Designing a nanobody against RutC

The starting design is a 120-residue nanobody modelled against a patch of loops on the aminoacrylate peracid reductase RutC from Pseudomonadota. All structures and binding outcomes here are computed rather than measured.

Target sequence: MAIRTIYSPKVLVSPNPHSQATMAGNHFYTATVSLDLEGKVVGVGDIRAQTRQALTNLTHLLEAAGGTLKDVARVMIYLSDMRYFQGMNEAYREFFHGDVLPSRATVTGTFGIPELLVEFDVIAHIEND

Starting nanobody: EVQLLESGGGLVQPGGSLRLSCAASGFTGRGIHMSWVRQAPGKGPEWVSAIEENTGKTDYADSVKGRFTISRDNSKNTLYLQMNSLRAEDTAVYYCAKIVLVDGQLKLYRGQGTLVTVSS

Here is the predicted structure of the unmutated complex.
């Protein structure tokens, strides 16, 4: 089972040595943050804006893999500070709604770009037949 | 050395048309996509359209769908954007971008841009 790179022209291409997302069989893997196509943080100081941008980036990558947000099975959420939890949840609900929601955990972490407030680490299962 | 050189921008009245070109040269990796991204004054960059180099598959932002057409001339390594029914909100600097795969890593290249002004 070959691992293939997934890429979207709507999402930043990092100068670092990683793909935007990968597929191994039907399993999709990525992590997204609130960066625009120039690599600038969208919504500095604004957890809701950052959540929306990061999840919009996720939507584009799922699209490139032939999937949608409904294919997401697991989300690991990193926050720079737990005080952002409620604001993150409010924006998150705009993207993840319906009968089956992905499993989820939320913890704190430190980001290499200090203005980042949130990161979404995502696994999806995408049927392409 | 890699180059992306955009041309074809200018001043046009609403409802008018322009054709942008982007000449690509010096690339050694496997081409994945070419795209157009625009940036209006005081705003962040907005993806406009892309074409997959392998398949020719195209995609468009909703704001331009039906009015803009992306195409490529592989023999001349040139990307085009035909812009019809132009509106004031299409005013922006338009950048050509190319994604290549080199040693397993995606690399993005972007030109210097060409200004499109839509004004009555």
């Amino acid at each position: 089972m070959a691992i293939r790179t997934i890429y979207s022209p709507k999402v930043l291409v990092s100068p670092n040595p990683h793909s935007q997302a990968t597929m191994a069989g039907n399993h999709f893997y990525t992590a997204t943050v609130s960066l625009d196509l120039e690599g600038k943080v969208v919504g500095v100081g604004d957890i809701r804006a950052q959540t929306r941008q990061a999840l919009t980036n996720l939507t584009h990558l799922l699209e490139a893999a032939g999937g949608t947000l409904k294919d997401v099975a697991r989300v690991m959420i990193y926050l720079s500070d737990m005080r952002y939890f409620q604001g993150m949840n409010e924006a998150y609900r705009e993207f993840f709604h319906g009968d089956v929601l992905p499993s989820r955990a939320t913890v704190t972490g430190t980001f290499g770009i200090p203005e980042l407030l949130v990161e979404f680490d995502v696994i999806a299962h995408i049927e392409n037949d | 050395e890699v180059q992306l050189l955009e041309s074809g921008g200018g001043l046009v009245q609403p409802g008018g048309s322009l054709r942008l070109s982007c000449a690509a040269s010096g690339f050694t990796g496997r081409g994945i996509h070419m795209s157009w991204v625009r940036q209006a004054p005081g705003k962040g960059p907005e993806w406009v359209s892309a074409i997959e180099e392998n398949t020719g598959k195209t995609d468009y932002a909703d704001s331009v769908k039906g009015r803009f057409t992306i195409s490529r001339d592989n023999s001349k390594n040139t990307l085009y954007l035909q812009m019809n029914s132009l509106r004031a909100e299409d005013t922006a600097v338009y950048y050509c971008a190319k994604i290549v795969l080199v040693d397993g890593q995606l690399k993005l290249y972007r030109g210097q841009g060409t200004l499109v002004t839509v004004s009555s």

Residues are numbered sequentially along each chain, not by an antibody scheme. The binder's I32, H33, I99 and L106 gather around target Y7, its H33, W47 and A50 meet target P9, and its I99 and L108 touch target V13. Binder D59 forms a salt bridge with target K10, and binder Q105 hydrogen-bonds to the backbone of target P15. From the nanobody framework, V37 and P45 rest against target L37. Each variant is made from and compared with the reference, the best design so far.

What does H33→Q in CDR1 do? It is predicted to impair binding. The histidine ring lies against target Y7 and P9, whereas the glutamine variant cannot be placed reliably. A flexible amide may be a poor substitute for a flat ring here.

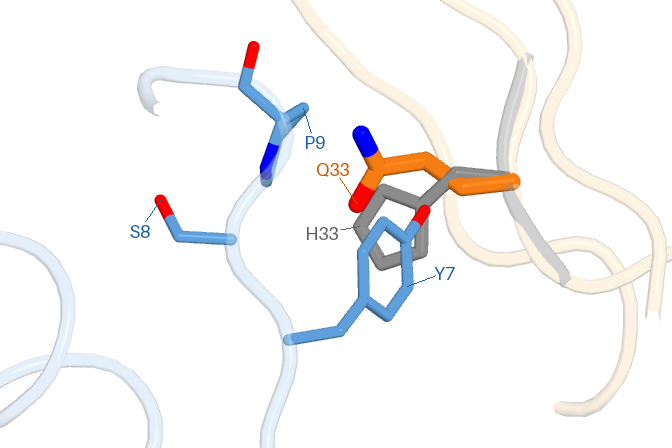
H33→Q is overlaid on the reference pose, with the old side chain gray, the new one orange and target Y7, S8 and P9 blue. The close-ups each come from a single predicted structure, whose polar contacts are dashed; some don't hold up in repeat predictions, and the text doesn't count them.

How does I99→W + Q105→M in CDR3 fare? Predicted binding is reduced. The swaps put a bulky indole where isoleucine meets target Y7 and V13, and remove the amide at the position that bonds to target P15. The variant's placement is uncertain, and either swap could be responsible.

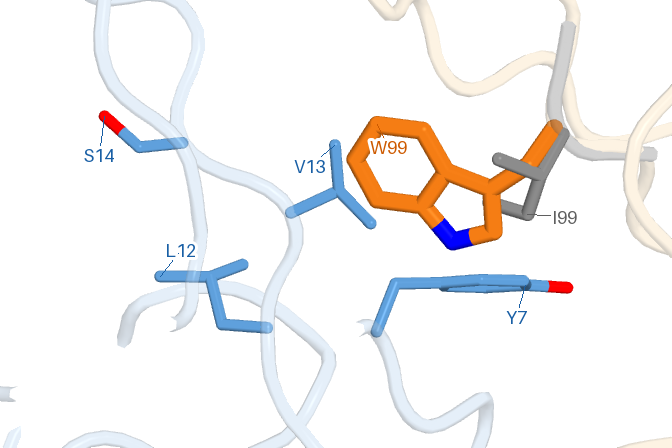
I99→W is overlaid on the reference pose near target Y7, L12, V13 and S14.

What follows from N54→K + I99→F, in CDR2 and CDR3? Predicted affinity rises, and this variant becomes the reference. Binder position 99 trades target Y7 for S8 and P9 while keeping V13. Meanwhile binder L101 reaches target Y7, and binder L106 gains target V13. Position 54 has no lasting contact before or after, so rearranged packing is a plausible explanation, though neither swap is tested alone.

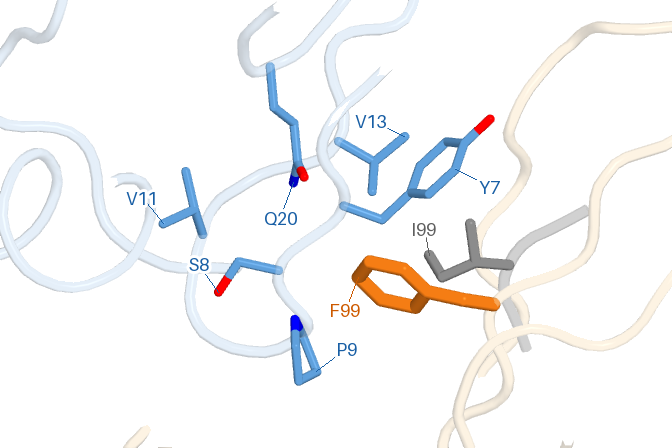
I99→F is shown among target Y7, S8, P9, V11, V13 and Q20.

What about D59→N + L106→I, also in CDR2 and CDR3? The pair is predicted to be severely damaging, and no dependable complex emerges. Asparagine removes a charge that sits unfavorably near target E63, but that charge also pairs with target K10. Isoleucine branches closer to the backbone than leucine, which might spoil the fit against target Y7 and V13. The two effects cannot be separated.

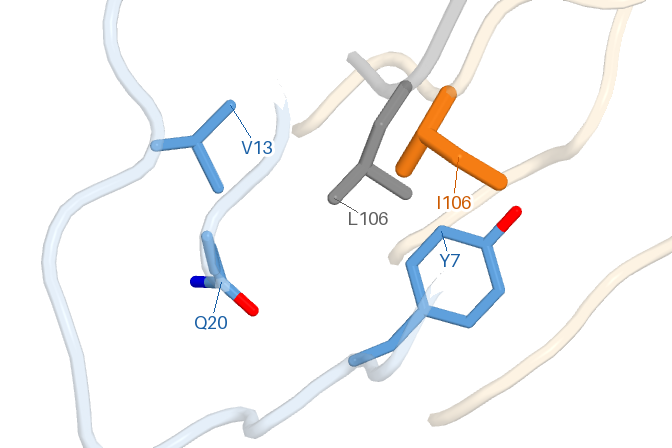
L106→I is overlaid on the reference pose beside target Y7, V13 and Q20.

How does L106→F in CDR3 compare with the reference? Predicted affinity falls sharply. Leucine nestles against target Y7 and V13, while the phenylalanine variant finds no convincing position. Both side chains are hydrophobic, so size or shape is the likely problem.

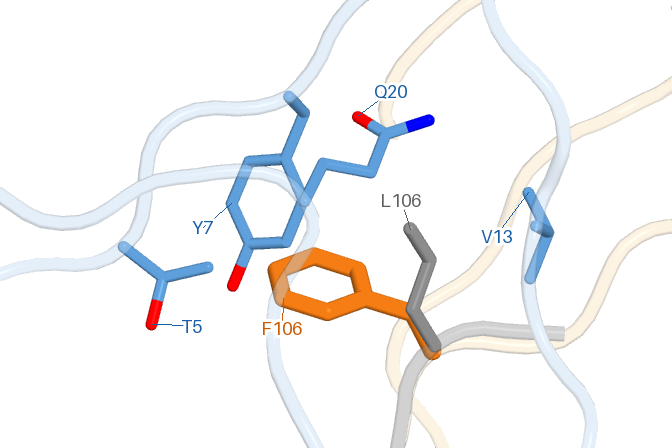
L106→F is overlaid on the reference pose beside target T5, Y7, V13 and Q20.

What happens with F99→M in CDR3? The modelled interface improves, and the swap is carried forward. Methionine touches target Y7 in place of S8, P9 and V13, and binder L101 lets go of Y7. A flexible nonpolar chain may settle more easily than a ring, but the contacts alone do not explain the gain.

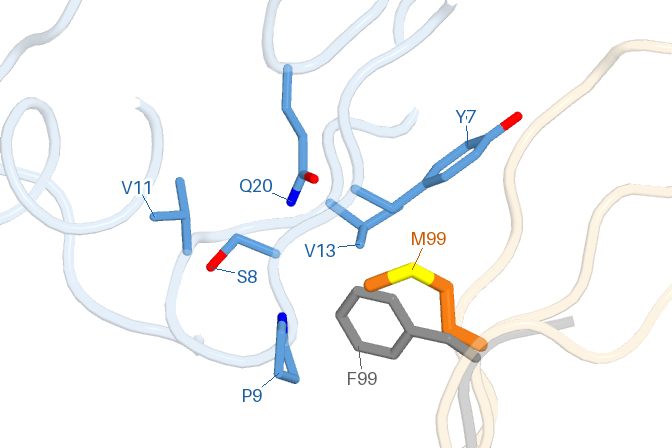
F99→M is shown among target Y7, S8, P9, V11, V13 and Q20.

What is the effect of S35→D in CDR1? Predicted binding is greatly reduced. The small serine only grazes target P9, and with aspartate the binder's position becomes uncertain. Burying a charge beside a nonpolar proline is probably costly.

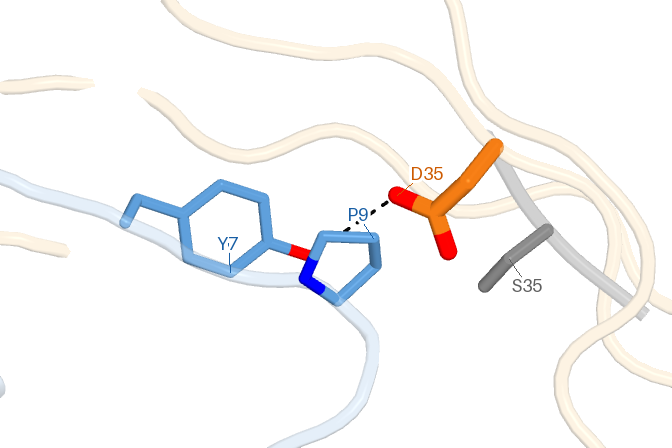
S35→D is shown near target Y7 and P9.

What does L106→F do now that M99 is in place? It is again predicted to be highly damaging. The reference leucine now contacts target Y7, V13 and Q20, and the variant yields no trustworthy arrangement. The same outcome with either F99 or M99 suggests that the difficulty belongs to position 106 itself.

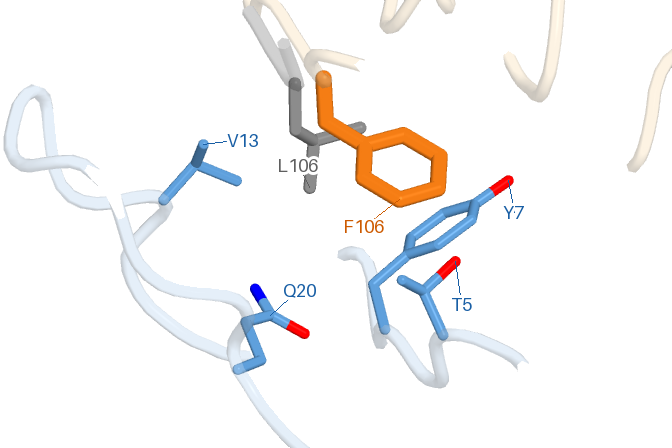
L106→F is shown with target T5, Y7, V13 and Q20.

How does H33→F in CDR1 turn out? It is predicted to be advantageous and joins the reference. Phenylalanine meets the same target residues as histidine, Y7 and P9. Its larger, less polar ring probably suits the faces of tyrosine and proline better, and is easier to withdraw from water.

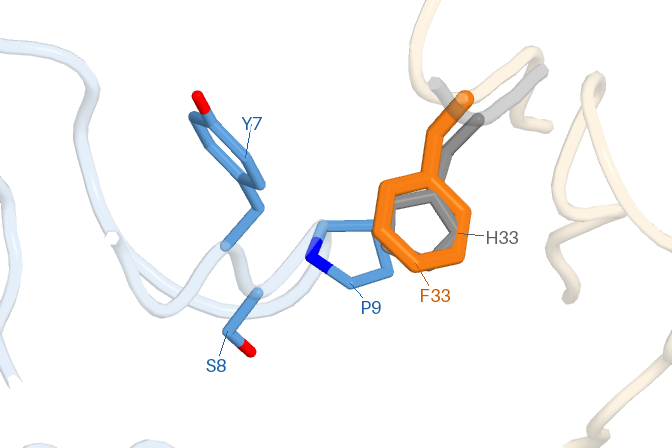
H33→F is shown beside target Y7, S8 and P9.

What comes of A50→H + L106→F, in CDR2 and CDR3? The modelled interface deteriorates markedly. Histidine keeps alanine's contact with target P9, while binder F106 holds target Y7 but exchanges V13 and Q20 for T5. This agrees with the earlier L106→F results, although the histidine may add to the loss.

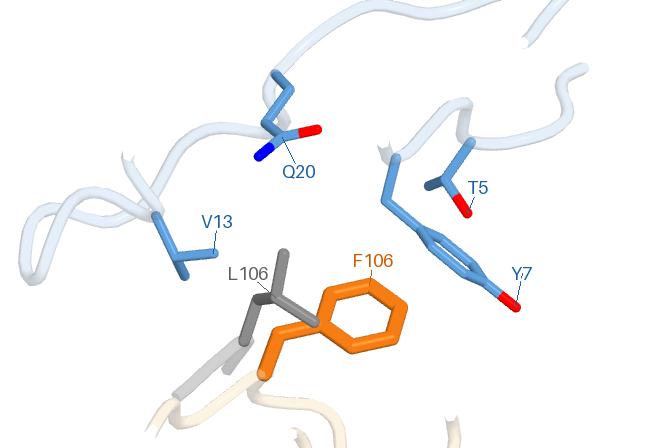
L106→F, one of this variant's swaps, is shown with target T5, Y7, V13 and Q20.

And F33→Y in CDR1? Predicted binding is essentially unchanged, so the reference keeps F33. Either ring lies against target Y7 and P9, and the added hydroxyl seems to make little difference.

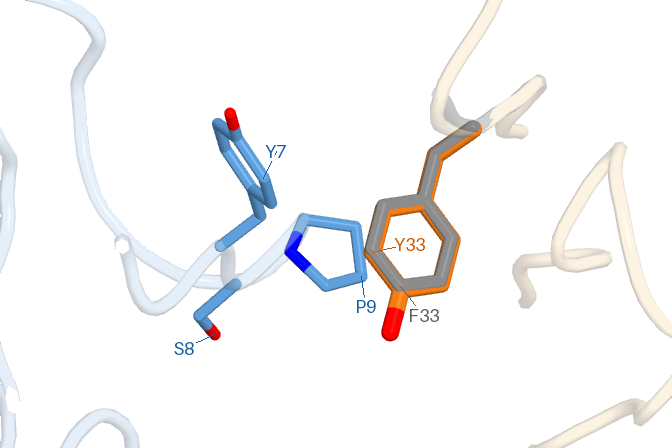
F33→Y is shown beside target Y7, S8 and P9.

What does A50→F in CDR2 bring? Predicted affinity falls. Phenylalanine touches target P9 as alanine does, but binder W47 loses its own contact with that proline. The larger side chain appears to crowd out a useful neighbor.

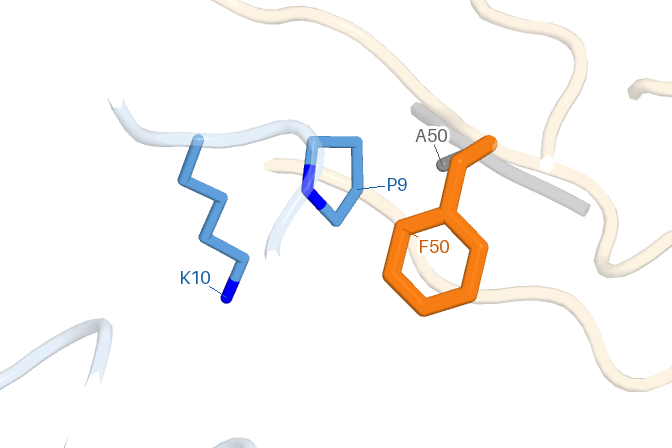
A50→F is shown next to target P9 and K10.

How does the design respond to G29→P in CDR1? The swap is predicted to be tolerated, with no clear gain, and is not kept. Neither residue engages the target steadily, which may be why a stiffer backbone matters little here.

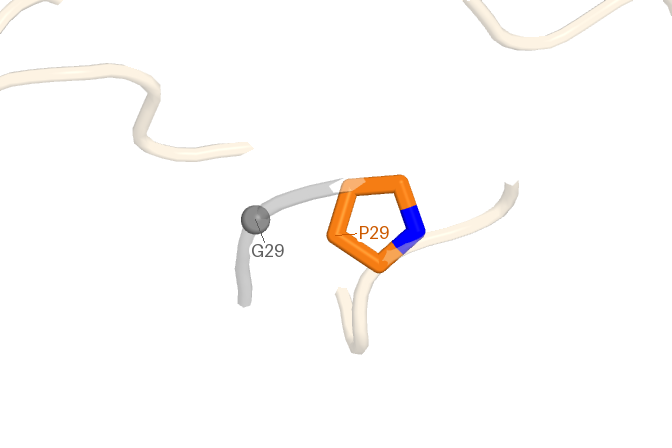
G29→P is shown with the old binder overlaid on the new pose and no target residue close enough to draw.

What about L106→K in CDR3? It is predicted to impair binding severely. Lysine retains target Y7 and V13, loses Q20, and hydrogen-bonds to the backbone of target S14, N16 and H18. Binder F33 shifts from target Y7 to S8, and binder L101 picks up Y7. The new hydrogen bonds apparently fail to repay the cost of partly burying a charge and disturbing the packing.

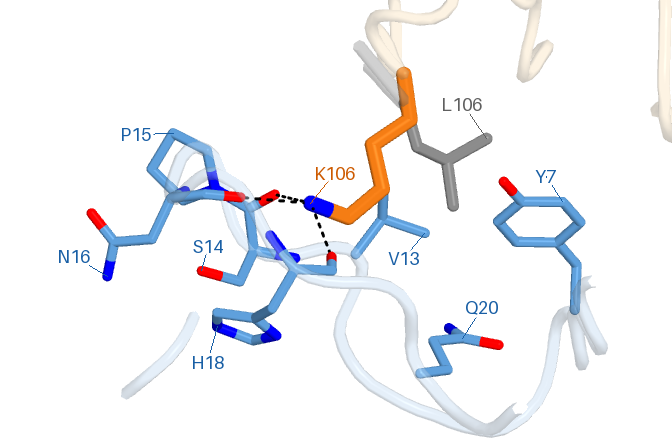
L106→K is shown among target Y7, V13, S14, P15, N16, H18 and Q20.

How does F33→I + S35→W in CDR1 fare? Predicted affinity drops steeply, and the binder has no well-defined placement. One swap takes the ring away from target Y7 and P9, and the other puts a very large side chain where serine just brushes P9. Lost packing, crowding or both could be at work.

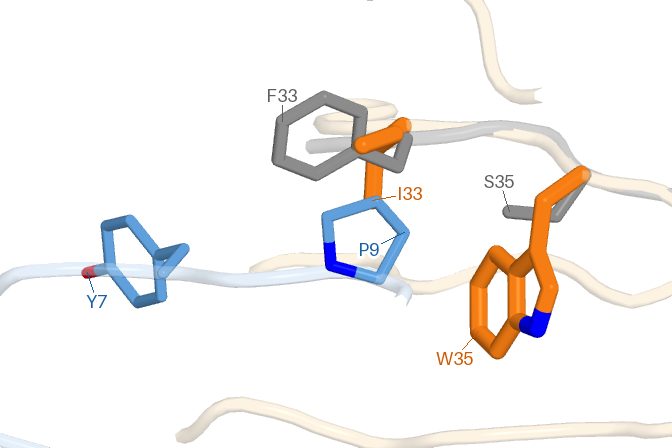
F33→I + S35→W is overlaid on the reference pose near target Y7 and P9.

What happens with F33→E? It is predicted to be strongly damaging. Phenylalanine's contact with target Y7 and P9 gives way to an uncertain complex. A carboxylate favors water and is probably ill suited to these ring surfaces.

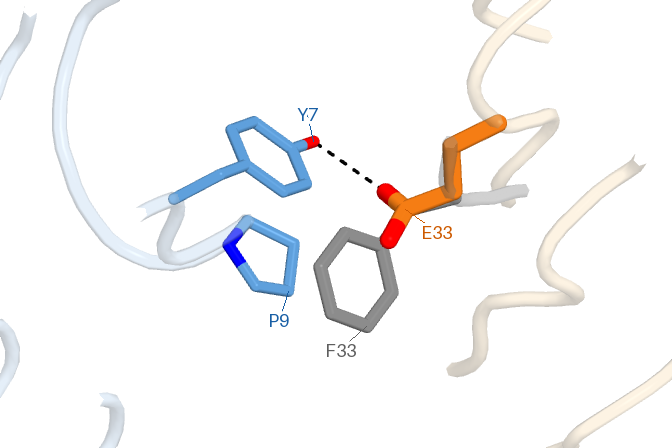
F33→E is shown near target Y7 and P9.

What does F33→G do? Predicted binding is much reduced, with no reliable fit to the target. Glycine leaves no side chain to cover target Y7 and P9, and it may also loosen the loop.

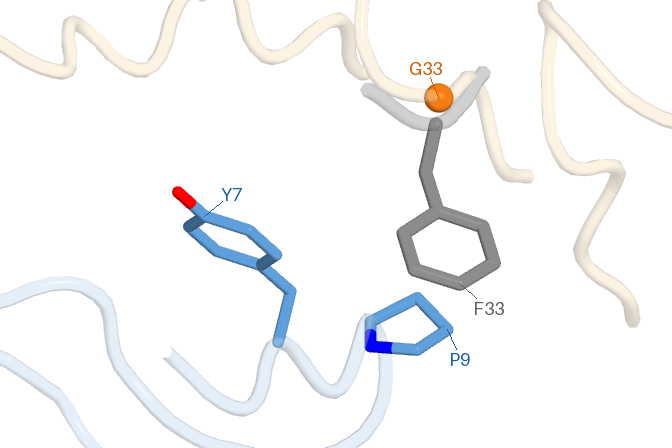
F33→G is overlaid on the reference pose near target Y7 and P9.

The best design overall carries H33→F + N54→K + I99→M. Its predicted binding is greatly improved over the start, and its interface is modelled with confidence.

Final nanobody: EVQLLESGGGLVQPGGSLRLSCAASGFTGRGIFMSWVRQAPGKGPEWVSAIEEKTGKTDYADSVKGRFTISRDNSKNTLYLQMNSLRAEDTAVYYCAKMVLVDGQLKLYRGQGTLVTVSS

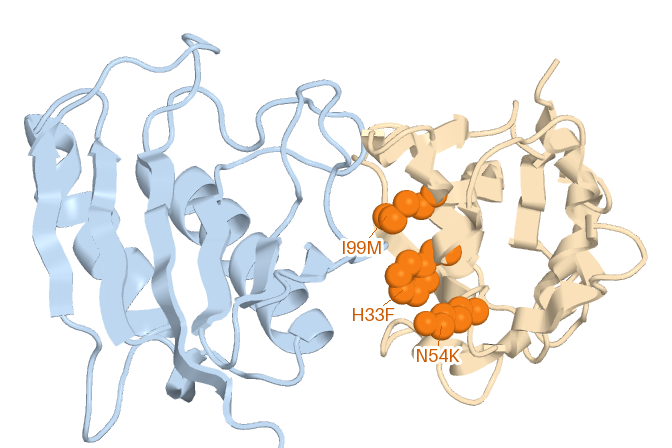
The final complex has the target in pale blue and the binder in pale orange, with side chains that differ from the start as orange spheres.

The predictions favor a binder that covers target Y7, P9 and V13 with well-fitted, largely nonpolar side chains. Binder position 33 does best with an aromatic ring, phenylalanine or tyrosine. Methionine is preferred to phenylalanine at 99, and leucine is favored at 106, with I32 and L108 completing the patch. A small alanine at 50 appears to leave room for binder W47 to reach target P9. Around this core, binder V37 and P45 meet target L37, while binder D59 and R110 form salt bridges with target K10 and E38 respectively, though none of these is tested alone.

The predictions disfavor glutamine, glutamate or glycine at binder position 33, aspartate at 35, a bulky ring at 50, and phenylalanine or lysine at 106. On this surface, matching shape and keeping charge out of the packed core appear to matter more than adding contacts.